# Designing a minibinder against a Coat F domain-containing protein

The binder covers a long, mostly helical surface on a Coat F domain-containing protein from Bacillota, where leucine, methionine and alanine side chains lie among charged and polar ones. The binder is a 94-residue helical miniprotein that meets this surface mainly through its first helix. All structures and effects on binding described here are predicted by computation and have not been measured in a laboratory.

Target sequence: MRQLTPVEVLSLAKLLEMETNALTVAQASLMAISDEQLKTMTQAGIAATQARVAGLQQFVVENKITTAGYGLEKQTQVSGEVQ

Starting design: SSNENKLFLLKQKGPALRSMHNAFALMLAINPGLSDKAKKLFKDFGKSIDKFIERLEEADEASEEELEEKIEEVEEELEIAEEKLEEVSEELKQ

Predicted structure:
């Protein structure tokens, strides 16, 4: 089991926060986008961001990183359903 | 090693910063009346991301002897990019 330093855990938390914030803005923006090309590009960007968040979450699990007290447990409410 | 963990996490910041830049681009696209200051700060943020990525590429090519120094340079550029991110964020709130 490899443990990250506190600075590295904070870096990871900030990374997830950035991705979560970007995702929130993009999801909210969809309702205001009328241009079909921009809407399609935005939906693709949302999917890519969700994939990166999932990958970071898997990295946390695989490395058994202790997240208590660092806010990593408060992940975005990603509600993308894969069919 | 510790340097390997740092470099790995720094490499993930590139796409994250680009995601934020894209989010700001969407806000500007759907609100075309936003100030010239907001547009300038958005552009400056984009340039800081480019510089950060350039330092990452240099660190990725660095020798074992140079790696720690190059990582410090990447971290300095990251701090600049994060400051620019906050400036855009604050301007877009008002």

The binder's first helix runs from target Glu8 and Leu12, across Met18 and Ala22, to Ser29 and Ala32. Its third helix also touches target Met18. All substitutions are in the binder, and each variant is made from, and compared with, the best design so far.

## 1. Lys13, Ser19 and Met20

Serine in place of Lys13, methionine in place of Ser19 and threonine in place of Met20 leave predicted affinity about the same. Position 19 trades hydrogen bonds with target Glu19 and Arg52 for packing against Ala22, Gly45 and Thr49. The shorter residues at 13 and 20 only graze the target. Gains and losses may cancel, and the starting design stays.

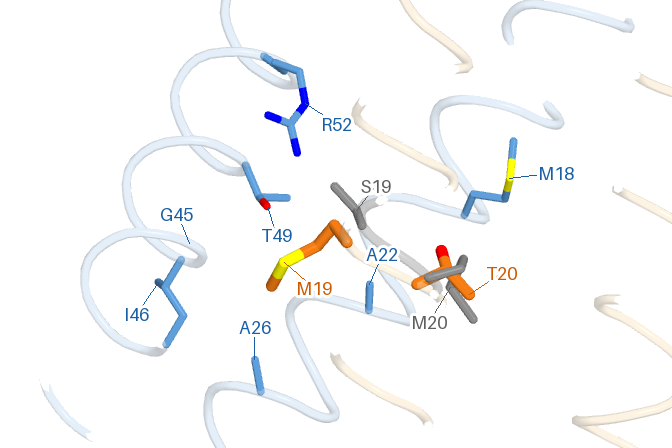
Methionine in place of Ser19 and threonine in place of Met20 near target Met18, Ala22 and Thr49, with old side chains gray, new ones orange and target residues blue. Dashes in these pictures mark polar contacts in a single prediction; the discussion ignores those that don't recur across predictions.

## 2. Lys6 and Lys13

Isoleucine in place of Lys6 and leucine in place of Lys13 are predicted to weaken binding greatly. Beforehand, Lys6 brushes target Glu8 and Lys13 rests against target Leu15. The variant cannot be placed reliably on the target, so contacts do not explain the loss.

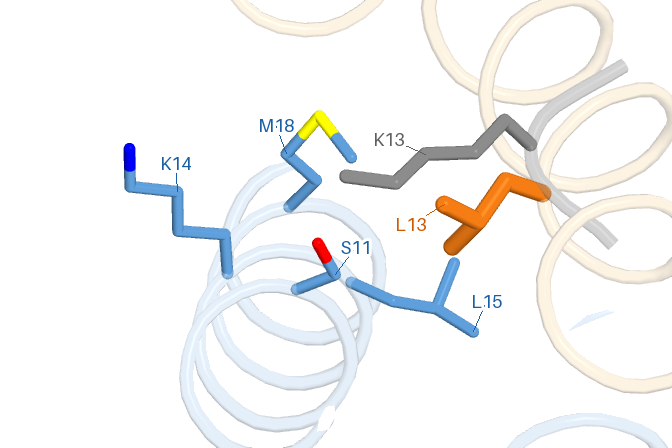
Leucine in place of Lys13, near target Ser11, Lys14, Leu15 and Met18.

## 3. Asn22

With phenylalanine in place of Asn22, predicted affinity rises sharply. The asparagine makes no lasting contact, whereas the ring lies against target Met41 and Thr42, probably burying nonpolar surface that was unused. Binder Phe8 also gains contact with target Arg2. This substitution is carried forward.

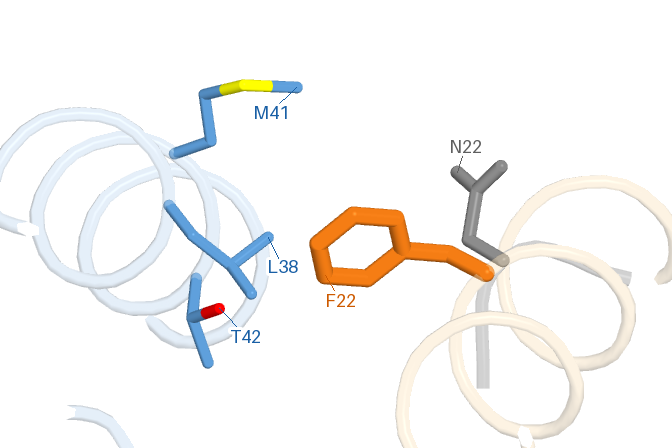
Phenylalanine in place of Asn22, beside target Leu38, Met41 and Thr42.

## 4. Gln12 and Asp50

Alanine in place of Gln12, with glutamine in place of Asp50, is predicted to be neutral. Alanine still reaches target Leu15, suggesting that this contact needs little side chain, and position 50 stays off the interface. Neither substitution is kept.

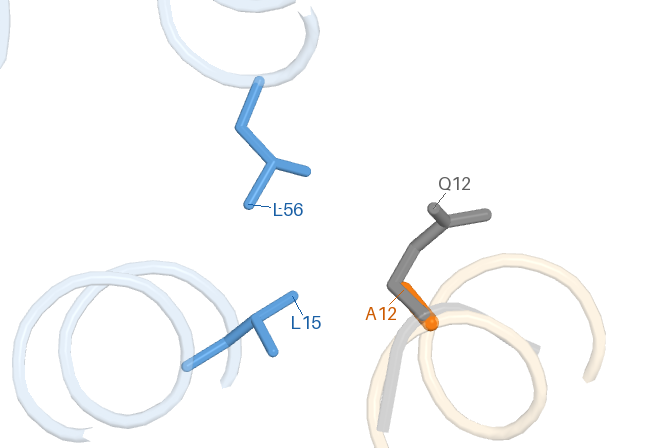
Alanine in place of Gln12, with target Leu15 and Leu56.

## 5. Met20

Phenylalanine in place of Met20 is predicted to be strongly deleterious. The flexible methionine fits against target Met18, Asn21 and Ala22, while the variant yields no trustworthy complex. A rigid ring may be too bulky here.

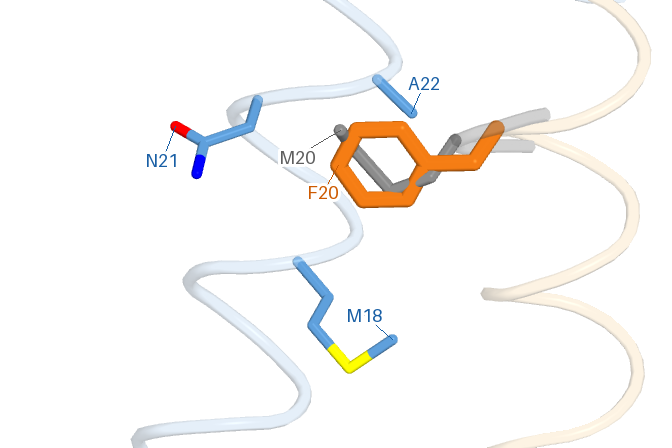
Phenylalanine in place of Met20, near target Met18, Asn21 and Ala22.

## 6. Phe22, Leu26 and Met27

Leucine in place of Phe22, histidine in place of Leu26 and phenylalanine in place of Met27 are predicted to diminish binding severely. The original residues cover a largely nonpolar target patch that includes Val25, Leu38 and Met41. Polar histidine may suit it poorly, but the variant's placement is uncertain and the three effects cannot be separated.

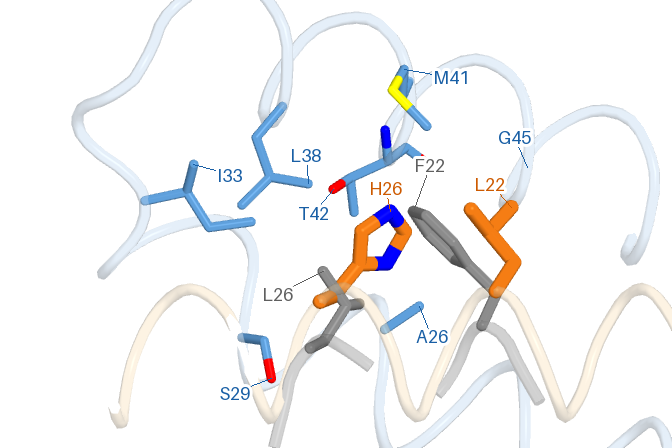
Histidine in place of Leu26 and leucine in place of Phe22, near target Ala26, Leu38, Met41 and Thr42.

## 7. Lys6 and Phe8

With arginine in place of Lys6 and leucine in place of Phe8, predicted affinity falls steeply. Position 6 only skims target Glu8 either way. Leucine loses the ring's contacts with target Arg2 and Phe59, and binder Asn5 loses its hydrogen bond to the backbone of target Gln3. The missing ring is the likelier cause, though it is not tested alone.

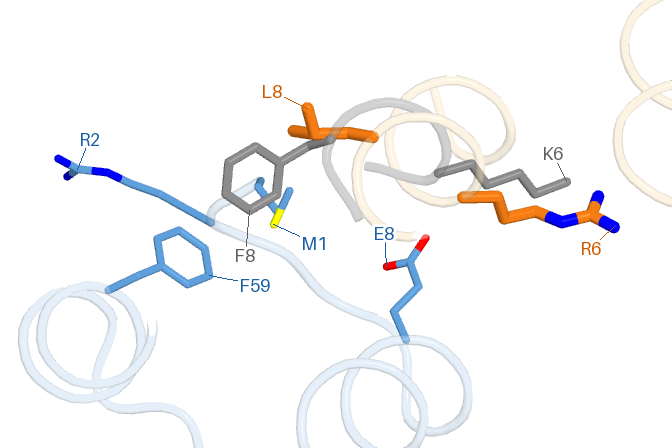
Leucine in place of Phe8 and arginine in place of Lys6, with target Arg2, Glu8 and Phe59.

## 8. Ser2, Ala16 and Met20

Asparagine in place of Ser2, tyrosine in place of Ala16 and isoleucine in place of Met20 are predicted to weaken binding drastically. Ser2 is peripheral, but Ala16 and Met20 both sit against target Met18. Tyrosine or branched isoleucine could crowd that area, although there is no dependable structure to show it.

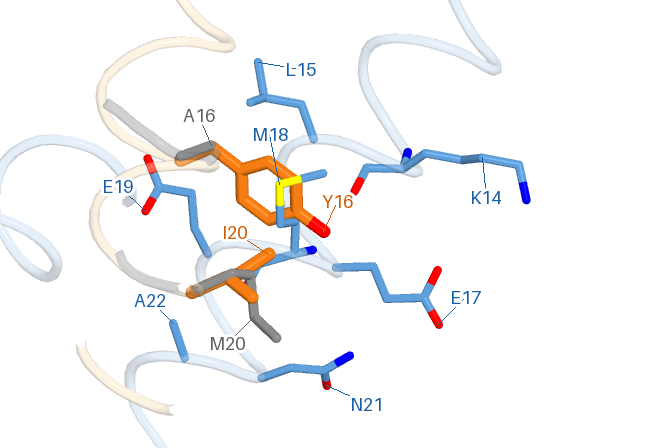
Tyrosine in place of Ala16 and isoleucine in place of Met20, overlaid on the earlier design's pose near target Met18, Glu19 and Ala22.

## 9. Leu17 and Ile30

Isoleucine in place of Leu17 and threonine in place of Ile30 are predicted to diminish binding. Position 17 still touches target Met18. The smaller, more polar threonine keeps target Ala32 but loses Ser29, and binder Phe22 loses target Met41, suggesting a looser fit at this end of the helix.

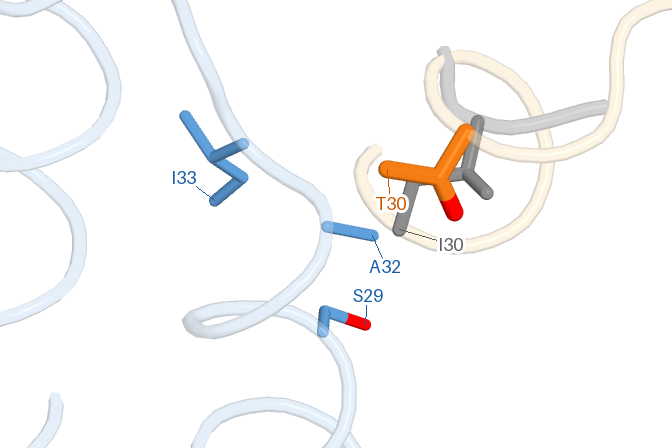
Threonine in place of Ile30, beside target Ser29, Ala32 and Ile33.

## 10. Ser2 and Ala23

Lysine in place of Ser2, together with histidine in place of Ala23, is predicted to be highly deleterious. Ser2 hardly meets target Glu8, whereas Ala23 nestles against target Ala22 and Val25, where a ring may not fit. How the variant would sit is unresolved.

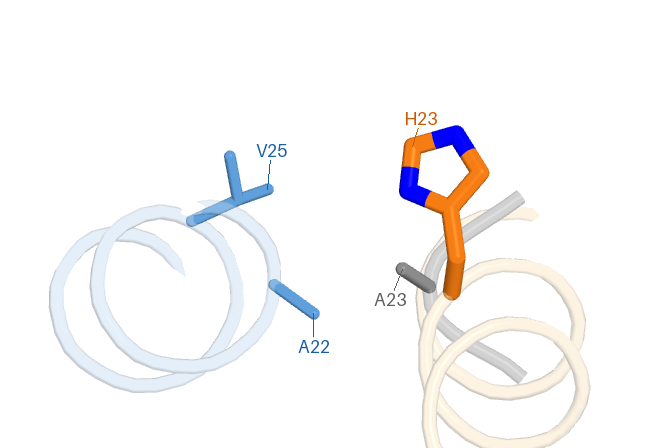
Histidine in place of Ala23, with target Ala22 and Val25.

## 11. Asn5

Histidine in place of Asn5 is predicted to weaken binding greatly. Asparagine hydrogen-bonds to target Glu8 and the backbone of Gln3, while histidine bonds to target Arg2 instead. Binder Phe8, Leu9 and Phe22 lose their respective contacts with target Arg2, Leu12 and Met41, so the small amide may help align the whole helix.

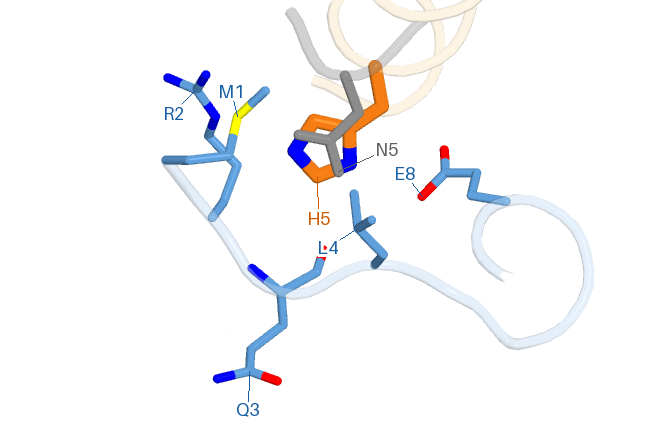
Histidine in place of Asn5, near target Arg2, Gln3 and Glu8.

## 12. Leu9

With threonine in place of Leu9, predicted affinity falls sharply. Leucine lies against target Glu8 and Leu12, and threonine is probably too short and polar to do the same. No reliable bound arrangement emerges.

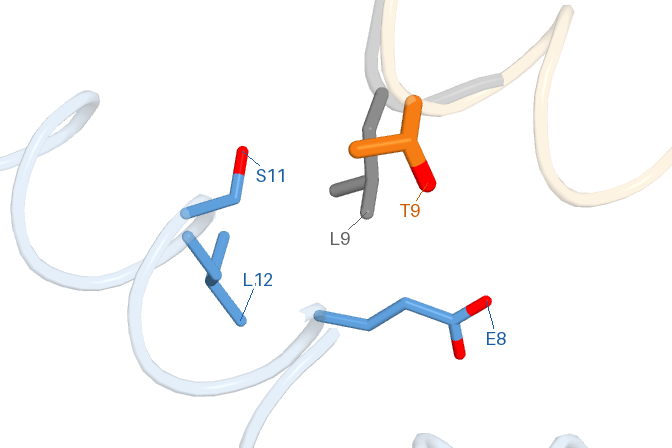
Threonine in place of Leu9, overlaid on the earlier design's pose beside target Glu8, Ser11 and Leu12.

## 13. Asn5, Ser19 and Leu26

Valine in place of Asn5, glutamate in place of Ser19 and isoleucine in place of Leu26 are predicted to be very deleterious. Valine cannot form Asn5's side-chain hydrogen bonds, glutamate may be repelled by target Glu19, and isoleucine may fit differently against target Leu38 and Thr42. The modelled complex is too uncertain to distinguish these possibilities.

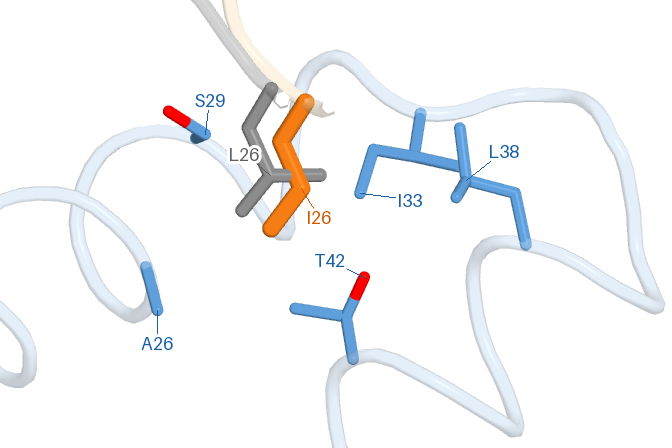
Isoleucine in place of Leu26, near target Ala26, Ser29, Leu38 and Thr42.

## 14. Ala16

Arginine in place of Ala16 is predicted to diminish binding severely. Alanine's methyl group tucks against target Met18 and Glu19. Arginine could in principle pair with that glutamate, yet the variant finds no convincing position, which suggests that space matters more than charge here.

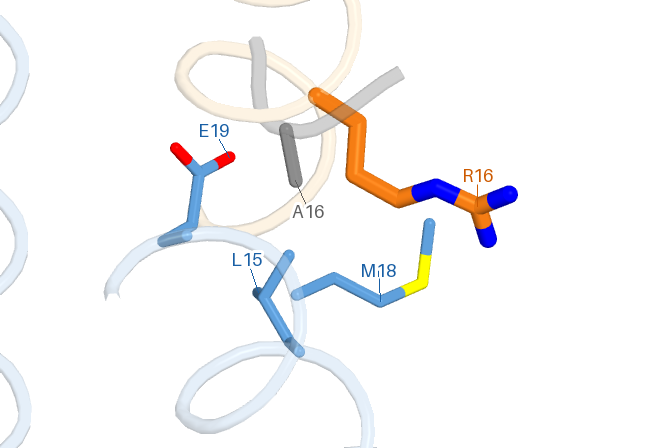
Arginine in place of Ala16, with target Leu15, Met18 and Glu19.

## 15. Ala16 and Met27

With leucine in place of Ala16 and phenylalanine in place of Met27, predicted affinity falls steeply. Both add bulk, where the original residues meet target Met18 and Val25 respectively. The new contacts cannot be determined, but crowding at position 16 would agree with variant 14.

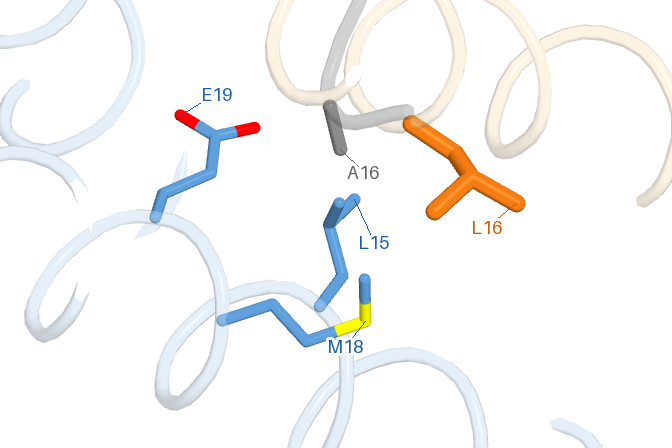
Leucine in place of Ala16, near target Leu15, Met18 and Glu19.

## 16. Asn5 and Ala16

Lysine in place of both Asn5 and Ala16 is predicted to weaken binding drastically. These positions face target Glu8 and Glu19, but opposite charges produce no credible complex. Lost hydrogen bonds at position 5 and excess length at position 16 may both contribute.

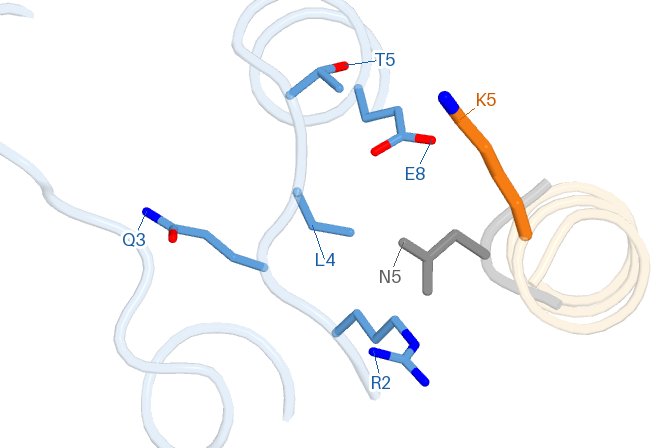
Lysine in place of Asn5, with target Gln3, Leu4 and Glu8.

## 17. Ser19 and Met20

Alanine in place of Ser19 and asparagine in place of Met20 are predicted to strengthen binding. Alanine gives up hydrogen bonds to target Glu19, Thr49 and Arg52. Asparagine keeps methionine's contact with target Ala22 and hydrogen-bonds to Asn21 and the backbone of Met18, while binder Lys13 gains a bond to the backbone of target Ser11. The new bonds plausibly outweigh the old, though neither substitution is tested alone. Both are carried forward.

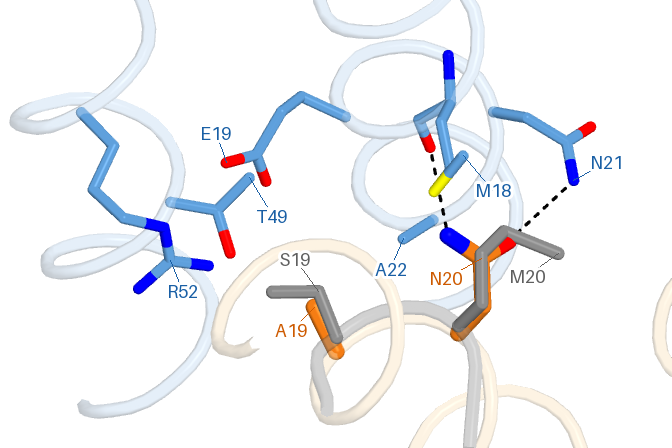
Asparagine in place of Met20 and alanine in place of Ser19, near target Met18, Glu19, Asn21 and Arg52.

## 18. Glu72 and Glu82

Aspartate in place of Glu72 and isoleucine in place of Glu82 are predicted to be deleterious. Position 72 is off the interface, and position 82 loses only a glancing contact with target Met18. However, binder Lys13 loses its bond to target Ser11, and binder Asn20 and Leu85 lose their packing against target Ala22 and Met18 respectively. The effect may therefore be indirect, through the seating of the helices.

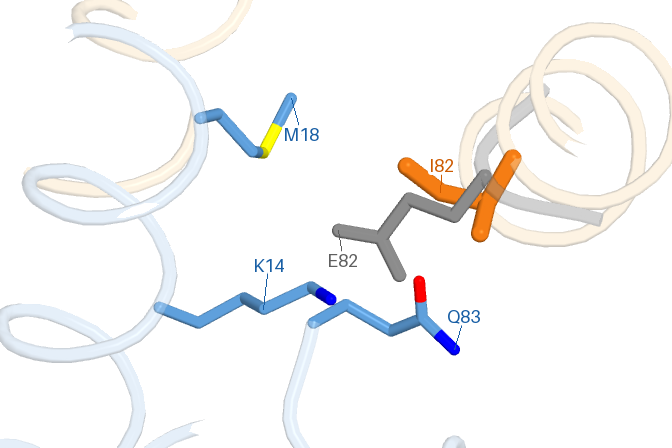
Isoleucine in place of Glu82, with target Lys14 and Met18.

## 19. Ile53, Glu54 and Leu85

Leucine in place of Ile53, lysine in place of Glu54 and phenylalanine in place of Leu85 are predicted to boost binding. Positions 53 and 54 make no lasting target contact. Where Leu85 meets only target Met18, the ring also reaches Lys14 and Asn21. Binder Asn20 gains a hydrogen bond to the backbone of target Ala22, and binder Leu26 and Glu82 settle against target Ile33 and Met18 respectively. The broader ring is a plausible cause, but its effect is not isolated. All three substitutions are kept.

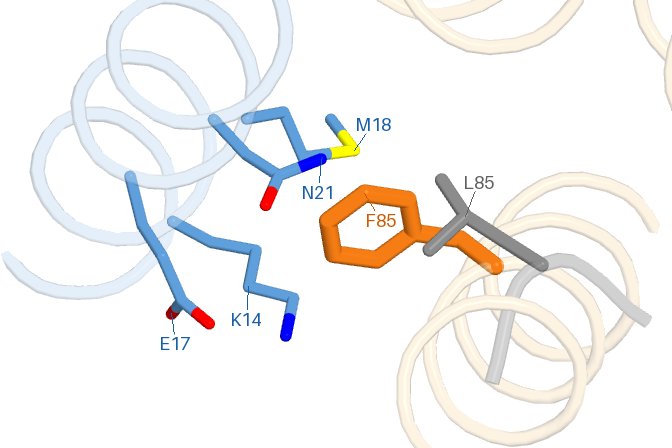
Phenylalanine in place of Leu85, beside target Lys14, Glu17, Met18 and Asn21.

## The final design

Variant 19 is the best design overall, combining Ala19, Asn20, Phe22, Leu53, Lys54 and Phe85. It is predicted to bind far more strongly than the starting design, and its interface is modelled with confidence.

Final sequence: SSNENKLFLLKQKGPALRANHFAFALMLAINPGLSDKAKKLFKDFGKSIDKFLKRLEEADEASEEELEEKIEEVEEELEIAEEKFEEVSEELKQ

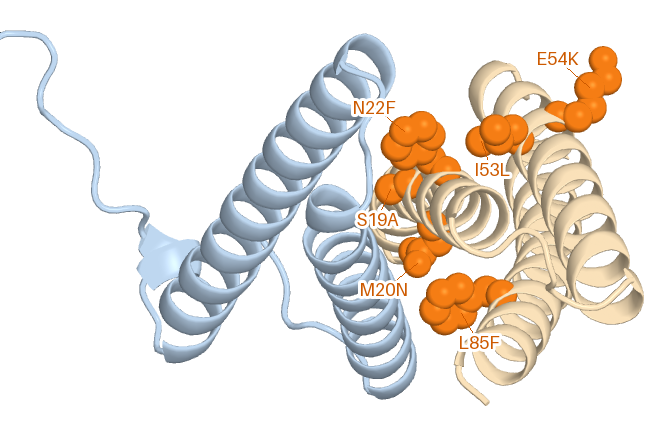
The final complex, with the target pale blue, the binder pale orange and side chains that differ from the start as orange spheres.

## What this target wants from a binder

The predictions favor a closely fitting helix held at both ends. At one end, binder Asn5 hydrogen-bonds to target Glu8, while aromatic Phe8 and aliphatic Leu9 cover target Phe59 and Leu12. At the other, binder Phe22, the clearest single gain, covers target Leu38, Met41 and Thr42, alongside the binder's nonpolar Leu26 and Ile30.

In the middle, they favor alanine at binder positions 16 and 23, and a compact hydrogen-bonding asparagine at 20 paired with alanine at 19. Phenylalanine at 85 extends the third helix's contact around target Met18. The predictions argue against bulky residues at binder position 16 and probably 23, an aromatic ring at 20, replacing Asn5, and smaller side chains at 9 and probably 8.